# Side-chain changes in a nanobody modelled against ribonuclease D

The target was ribonuclease D from Hyphomicrobiales, and the sequence used may represent a single domain of the protein.

Target sequence: MRRGVDRDPATLPKLDKPRGNGNTGATVELLKVLLRMTSEKHAVASKVIATVDDLEQIAADDEADVAAMHGWRRELFGESALALKHGKLALAIEKGRVIGTERK

The site was largely helical, with adjoining strand and loop residues, and mixed charged groups with nonpolar surface. The binder was a 121-residue nanobody (VHH).

Starting design: QVQLQESGGGLVQAGGSLRLSCAASGRAYSYNNMGWFRQAPGTEREFVAAIKLLFLLRYYADSVKGRFTISIDKAKNTVYLQMNSLKPEDTAVYYCAAFRGSSLRPRYAYWGQGTQVTVSS

Computed backbone of the complex, before any changes:
């Protein structure tokens, strides 16, 4: 380890390692947009449907065992989240509004 | 409350086409999904195709992908199944459904009466 100037690496803040999925950043941001759209369309508070931690786990694993992937949450959000994650659903802006559309 | 009426079934030769229609009444569109299932004698009812209504996402069983197309005309409250390149194994009673649950696995469903599709060799 060439920790730059001596012993400072032990005292400098460091970014934590990503949680074991390796590829969550932009995907999670798209999932957050979808969650907001779902929340608004169904008048259900976002946090009741999914937490950011749920979204991170979904981004990493299609079989994530989180509340958002079961029951009514899956019906409202989780199934669409998988569709977005795998490119079946795309998000776009149309006439000033964010919309979802099936990608061909 | 929810009434579904299928039409368009019949006898067709292998390689032929049929278009099924499902006229929906009541509050069918308050459900997550509209779709088609089929059942041949001695088998369980199986998924064919569905539209998830939130974003009009279409899902198909692997056995029909590329041959069948589901579509919807909201103005007429009608769901269609265009069936092309029909094979004898597509022979079944086809049921329209309005249902909750995942697009592939219904949790609650209202079913139509069914329409027979018979594909001869």
């Amino acid at each position: 380890m060439r920790r730059g100037v001596d012993r400072d690496p032990a005292t400098l803040p460091k970014l934590d390692k990503p949680r074991g999925n390796g590829n969550t950043g932009a995907t999670v941001e798209l999932l957050k947009v979808l969650l907001r759209m779902t929340s608004e369309k169904h008048a259900v508070a976002s946090k009741v449907i999914a937490t950011v931690d749920d979204l991170e786990q979904i981004a990493a694993d299609d079989e994530a065992d989180v509340a958002a992937m079961h029951g009514w949450r899956r019906e409202l959000f989780g199934e669409s989240a998988l569709a977005l994650k795998h490119g079946k659903l795309a998000l776009a802006i149309e006439k000033g509004r964010v919309i979802g559309t099936e990608r061909k | 409350q929810v009434q579904l009426q299928e039409s368009g079934g019949g006898l067709v030769q292998a390689g032929g086409s049929l278009r099924l229609s499902c006229a929906a009444s009541g509050r069918a569109y308050s459900y997550n999904n509209m779709g088609w299932f089929r059942q041949a004698p001695g088998t369980e009812r199986e998924f064919v195709a569905a539209i998830k209504l939130l974003f009009l996402l279409r899902y198909y069983a692997d056995s029909v992908k590329g041959r069948f197309t589901i579509s919807i005309d909201k103005a007429k409250n009608t769901v269609y199944l265009q069936m092309n390149s029909l094979k004898p194994e597509d022979t079944a009673v086809y049921y329209c459904a309005a249902f909750r649950g995942s697009s592939l696995r219904p949790r609650y469903a209202y079913w139509g009466q069914g329409t027979q599709v018979t594909v001869s060799s």

All structures and outcomes here were computed, and none was tested in the laboratory. Each chain is numbered sequentially, without an antibody numbering scheme.

At the outset, the binder's CDR2 loop spanned most of the site, from target Leu34 and Lys41 to Lys88, Leu89 and Glu102, while CDR3 met target Glu75 and Glu79. Each trial changed the current lead, initially the starting design, and was compared with it.

## Trial 1: K52R and R58G

K52R with R58G, both in CDR2, was predicted to be strongly deleterious. Binder Lys52 had formed a salt bridge with target Glu79 and a hydrogen bond to the Glu75 backbone, while binder Arg58 had paired with target Glu102. The variant could not be placed reliably. Glycine cannot form a salt bridge, and the bulkier arginine may have fitted poorly at position 52, but their effects were not separated.

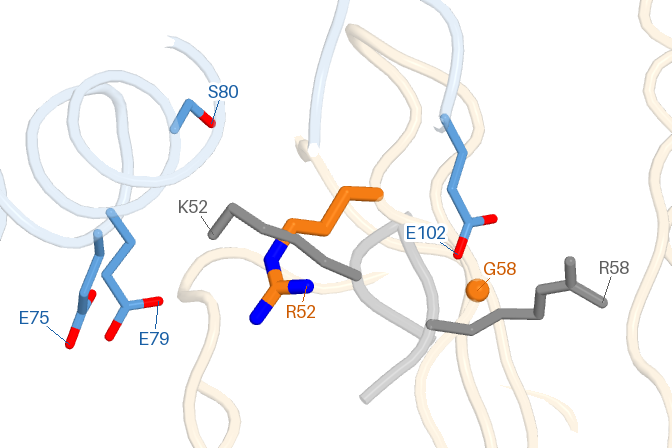
K52R and R58G near target Glu75, Glu79 and Glu102, with old side chains in gray, new ones in orange and target residues in blue. Throughout, dashed lines are the polar contacts of just the one model drawn; the text goes by what most predictions agree on, which may be fewer bonds.

## Trial 2: L54F and R107K

L54F in CDR2 with R107K in CDR3 was computed to be favorable, and this design became the current lead. Binder Leu54 had rested against target Lys41, whereas the phenylalanine also reached Thr38. Lys107 only grazed target Glu75, with which the arginine had formed a salt bridge. Broader coverage of the helix by the ring was a plausible source of the gain, although neither change was tested alone.

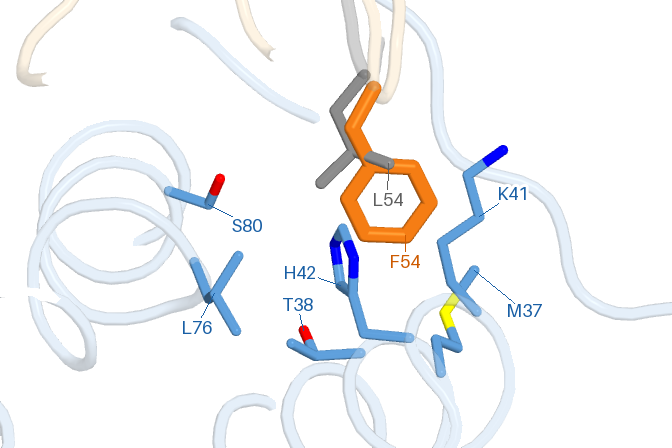
L54F beside target Met37, Thr38 and Lys41.

## Trial 3: F54I, K107R and Y108E

The combination of F54I, K107R and Y108E was predicted to be neutral and was not retained. Binder Ile54 still lay against target Thr38 and Lys41, and Arg107 restored the salt bridge with target Glu75. Binder position 108 made no persistent contact as either residue. An aromatic ring at position 54 thus appeared dispensable in this combination.

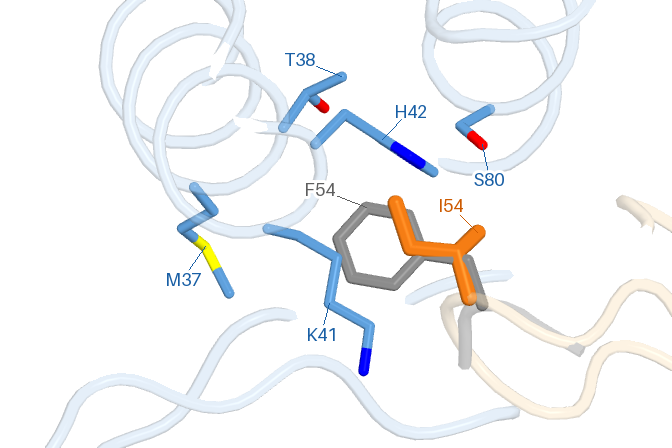
F54I beside target Met37, Thr38 and Lys41.

## Trial 4: L56S, L57I and R100W

With L56S, L57I and R100W, the nanobody was much less likely to bind, by the model. No dependable binding geometry emerged. Binder Leu57 had packed against target Leu89 and Glu102, whereas binder Leu56 and Arg100 had been peripheral. Altered branching at position 57 may have spoiled that fit, though the other changes could also have disturbed the loops.

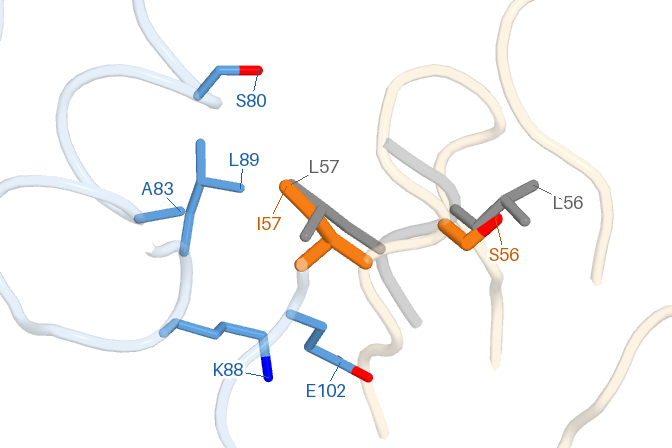
L57I and L56S near target Lys88, Leu89 and Glu102.

## Trial 5: L57M, G101D and S102R

L57M, G101D and S102R together were computed to be highly unfavorable. The model again found no convincing complex. Besides replacing the leucine that lay on target Leu89, the changes put an aspartate at binder position 101, where it might have been repelled by target Glu75, and a bulky arginine near target Glu79. No single cause could be assigned.

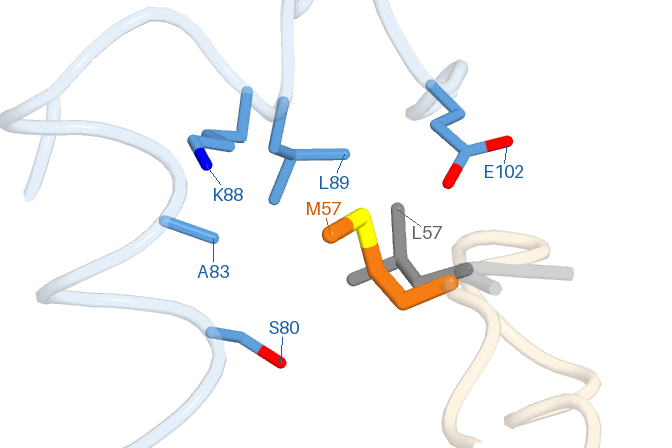
L57M near target Ala83, Leu89 and Glu102.

## Trial 6: S102T

S102T alone, in CDR3, was about equivalent by the score and was not kept. The binder's serine had only brushed target Glu79, while threonine, with its extra methyl group, packed against target Arg74. The new contact brought no evident advantage.

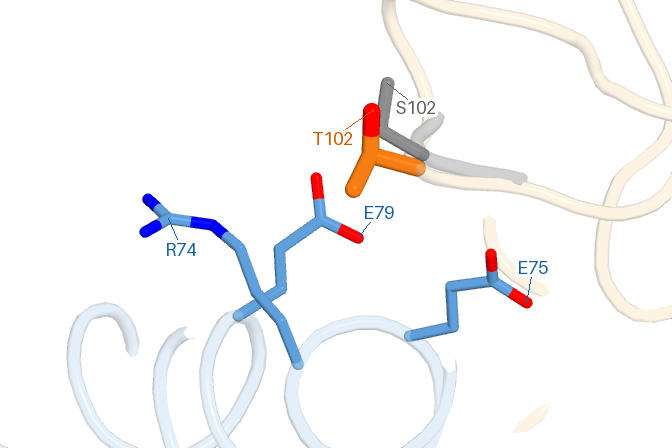
S102T near target Arg74, Glu75 and Glu79.

## Trial 7: N32L and S102T

Pairing N32L in CDR1 with S102T was expected to leave affinity essentially unchanged. Binder Asn32 had scarcely reached target Glu75, but leucine lay against both Glu75 and Leu76. Binder Thr102 contacted target Arg74 and Glu79. The contacts did not explain why this added packing went unrewarded, and the current lead stayed in place.

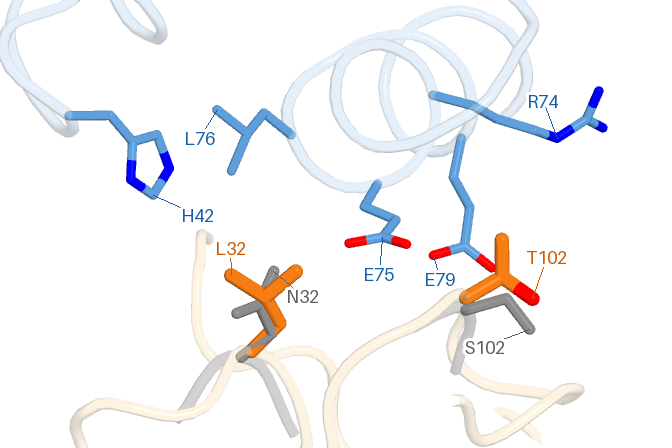
N32L and S102T near target Arg74, Glu75, Leu76 and Glu79.

## Trial 8: F99Y, S102T and S103V

The CDR3 changes F99Y, S102T and S103V were predicted to be beneficial, and all were carried forward. Binder Val103 kept the backbone hydrogen bond to target Glu79 and replaced the serine's side-chain hydrogen bond with packing. Thr102 lay against target Arg74 and Glu79, while binder position 99 remained without stable contact. Because S102T alone had been neutral, the gain probably required one or both of the other changes. The adjacent β-branched residues may have stiffened the loop.

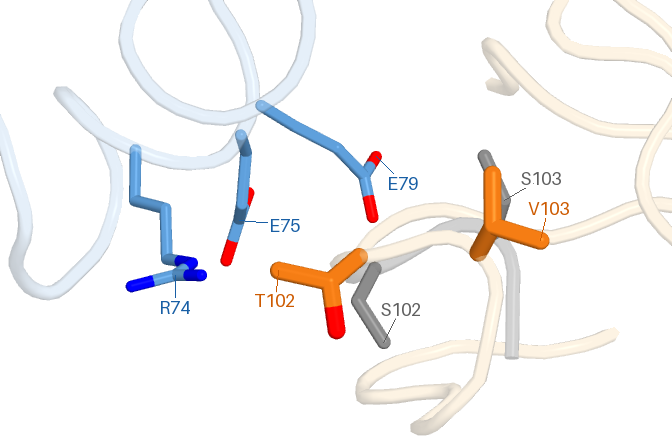
S102T and S103V near target Arg74, Glu75 and Glu79.

## Trial 9: N32L

N32L, now made alone, was expected to enhance affinity and entered the current lead. Binder Leu32 again covered target Glu75 and Leu76, and binder Lys52 regained packing against target Glu79. Leucine probably suited the nonpolar surface of Leu76 better than the asparagine amide did. Comparison with trial 7 suggested that the benefit depended on the accompanying CDR3 sequence.

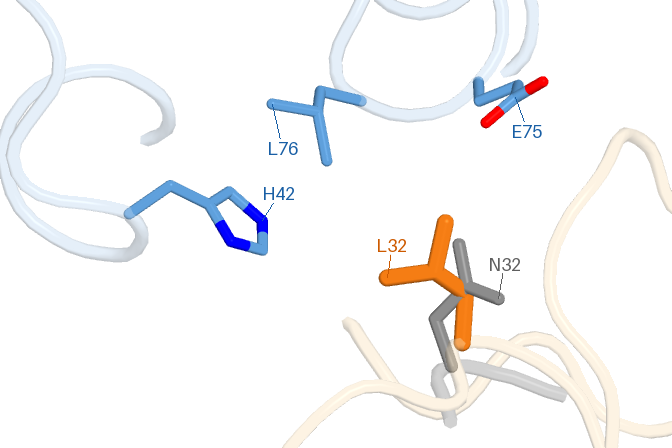
N32L near target His42, Glu75 and Leu76.

## Trial 10: F55V, L56F and Y59A

The CDR2 variant carrying F55V, L56F and Y59A was far inferior by the score. Binder Phe55 had bridged target Leu34, Met37, Leu89 and Gly100, but valine reached only the latter two. Ala59 lost most of the tyrosine's contact with target Lys88, and Phe56 remained marginal. Binder Leu57 also shifted from target Leu89 and Glu102 to Ala83 and Lys88. Shrinking two aromatic side chains probably left this surface poorly filled.

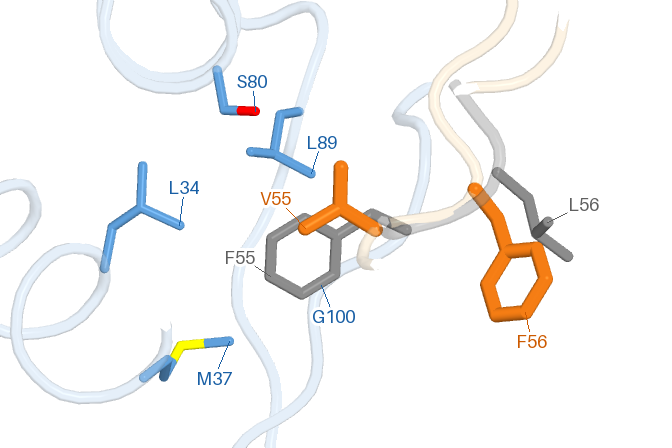
F55V and L56F near target Leu34, Met37, Leu89 and Gly100.

## Trial 11: L32N and T102S

The reversions L32N and T102S were expected to reduce affinity sharply. The binder lost its packing on target Glu75 and Leu76 at position 32, and on Arg74 and Glu79 at position 102. Binder Lys52 also ceased to pack against target Glu79. A new salt bridge between binder Arg100 and target Glu75 did not compensate, suggesting that close packing on this helix mattered more here than another charge pair.

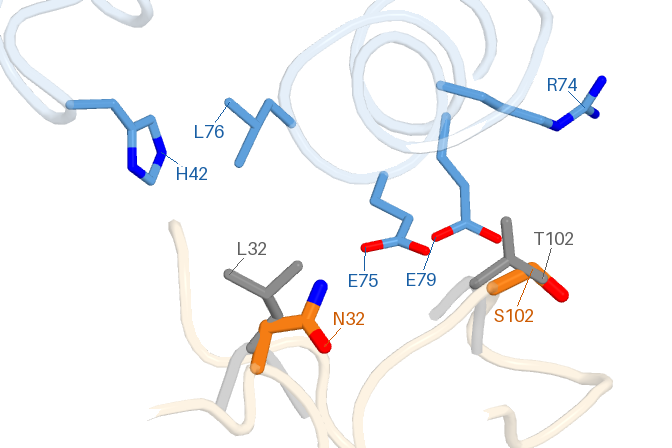
T102S and L32N near target Arg74, Glu75, Leu76 and Glu79.

## Trial 12: L32N, K52S and G101K

L32N, K52S and G101K were jointly predicted to be severely deleterious. Binder Ser52 retained none of the lysine's contacts with target Glu75 and Glu79, and Asn32 gave up the leucine's packing. Binder Val103 also lost target Glu79, and Phe54 lost target Thr38. Binder Lys101 and Arg100 both formed salt bridges with target Glu75, but these apparently could not replace the hold on Glu79 and the lost packing.

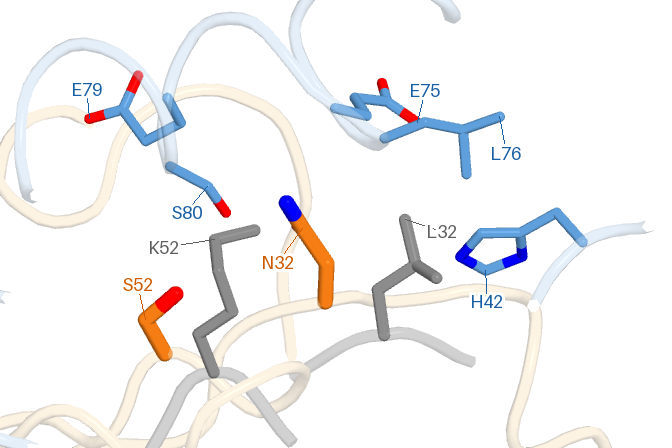
L32N and K52S near target Glu75, Leu76 and Glu79.

## Trial 13: F54I, L57A and T102N

By the model, F54I, L57A and T102N made binding much less likely. The complex could not be modelled with confidence. In the current lead, binder Phe54 covered target Met37, Thr38 and Lys41, Leu57 covered Leu89 and Glu102, and Thr102 covered Arg74 and Glu79. Since Ile54 had been tolerated in trial 3, the truncation at position 57 or the amide at 102 was more suspect.

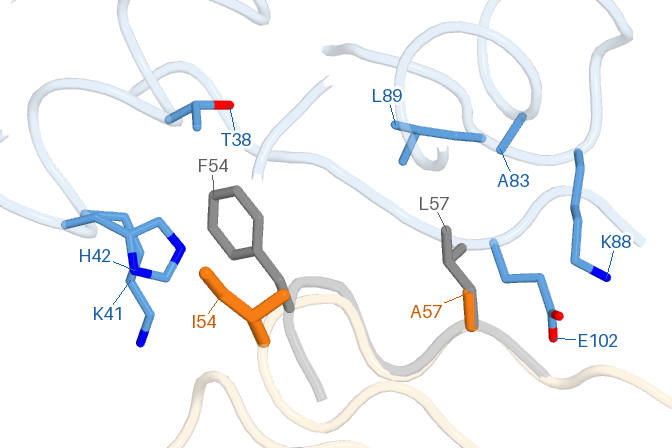
F54I and L57A near target Thr38, Lys41, Leu89 and Glu102, with the variant overlaid on the earlier design's pose.

## Trial 14: R58L and G101F

R58L combined with G101F was computed to be strongly unfavorable. Binder Leu58 preserved the backbone hydrogen bonds to target Lys88 and Glu102, but could only pack against Glu102 where arginine had formed a salt bridge. Binder Phe101 gained contact with target Gly71 and a backbone hydrogen bond to Glu75. Meanwhile, binder Leu32 lost target Leu76, and Lys107 lost the salt bridge it had by then formed with target Glu75. Both the missing charge and crowding by the ring may have contributed.

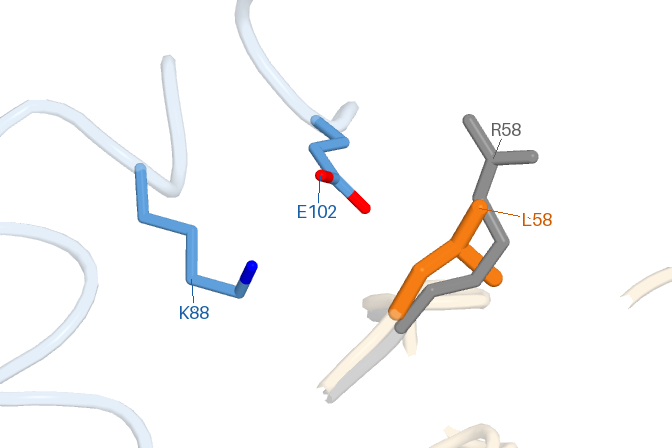
R58L beside target Lys88 and Glu102.

## Trial 15: F54I, T102S and V103S

F54I, T102S and V103S gave a design markedly inferior by the score. Binder Ile54 left target Met37 and Thr38, touching Lys41 and His42 instead. Ser102 lost the threonine's packing, and Ser103 exchanged packing on target Glu79 for a hydrogen bond. Target Glu75 gained bonds to binder Arg100 and Gly101 but lost its salt bridge with Lys107. As in trial 11, new polar contacts did not seem to offset lost packing.

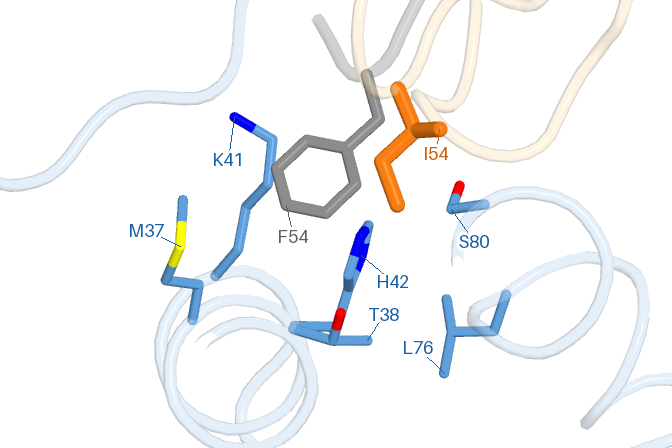
F54I near target Met37, Thr38, Lys41 and His42.

## Trial 16: F55R

The single change F55R was expected to reduce affinity drastically. No credible bound arrangement was obtained. Binder Phe55 had occupied the nonpolar patch formed by target Leu34, Met37, Leu89 and Gly100, where a charged guanidinium group would probably be costly to bury. This trial isolated the importance of position 55 in the model.

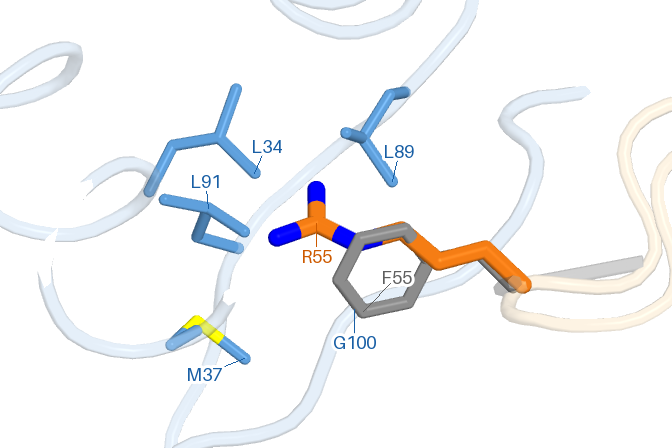
F55R near target Leu34, Met37, Leu89 and Gly100, with the variant superposed on the earlier design's pose.

## Trial 17: F54P, L56F and L57G

F54P, L56F and L57G were predicted to be highly deleterious. The nanobody's position on the target became uncertain. The changes removed the binder side chains that had covered target Met37, Thr38, Lys41 and Leu89. Proline and glycine may also have reshaped CDR2 around binder Phe55.

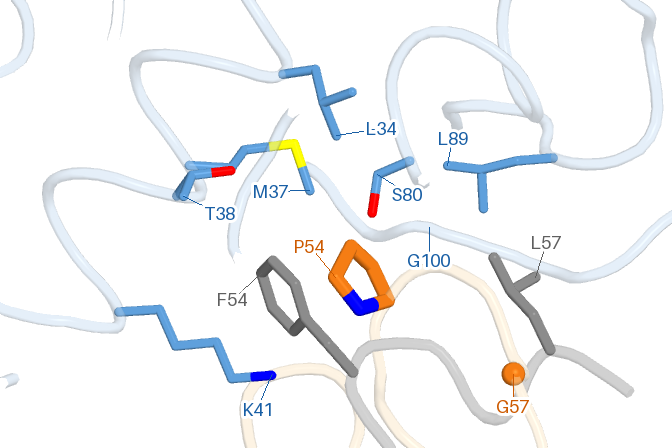
F54P and L57G near target Met37, Thr38, Lys41 and Leu89.

## The resulting design and what the predictions favor

The best design was that of trial 9, which carried N32L, L54F, F99Y, S102T, S103V and R107K. It was far superior to the start by the score, and its interface was modelled with confidence.

Final design: QVQLQESGGGLVQAGGSLRLSCAASGRAYSYLNMGWFRQAPGTEREFVAAIKLFFLLRYYADSVKGRFTISIDKAKNTVYLQMNSLKPEDTAVYYCAAYRGTVLRPKYAYWGQGTQVTVSS

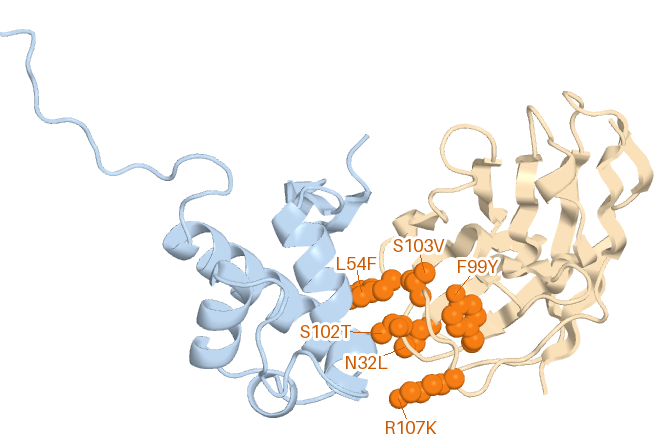
The whole final complex, with the target in pale blue, the binder in pale orange and side chains differing from the start as orange spheres.

The predictions favored a nonpolar CDR2 core, with binder Phe55 on target Leu34, Met37, Leu89 and Gly100. It was flanked by a large hydrophobic residue at position 54 on the Met37–Lys41 helix, Leu57 on target Leu89, and Tyr59 on target Lys88. Binder Lys52 and Arg58 supplied positive charges for target Glu79 and Glu102, respectively, while lysine or arginine at binder position 107 could pair with target Glu75. On the target's Arg74–Glu79 stretch, the model preferred close packing by binder Leu32, Thr102 and Val103 in combination.

The predictions argued most directly against a positive charge at binder position 55, and against relying on extra salt bridges to target Glu75 in place of packing. Variants that shrank the CDR2 aromatics or replaced binder Lys52, Leu57, Arg58 or Gly101 also fared poorly, although each carried other changes as well.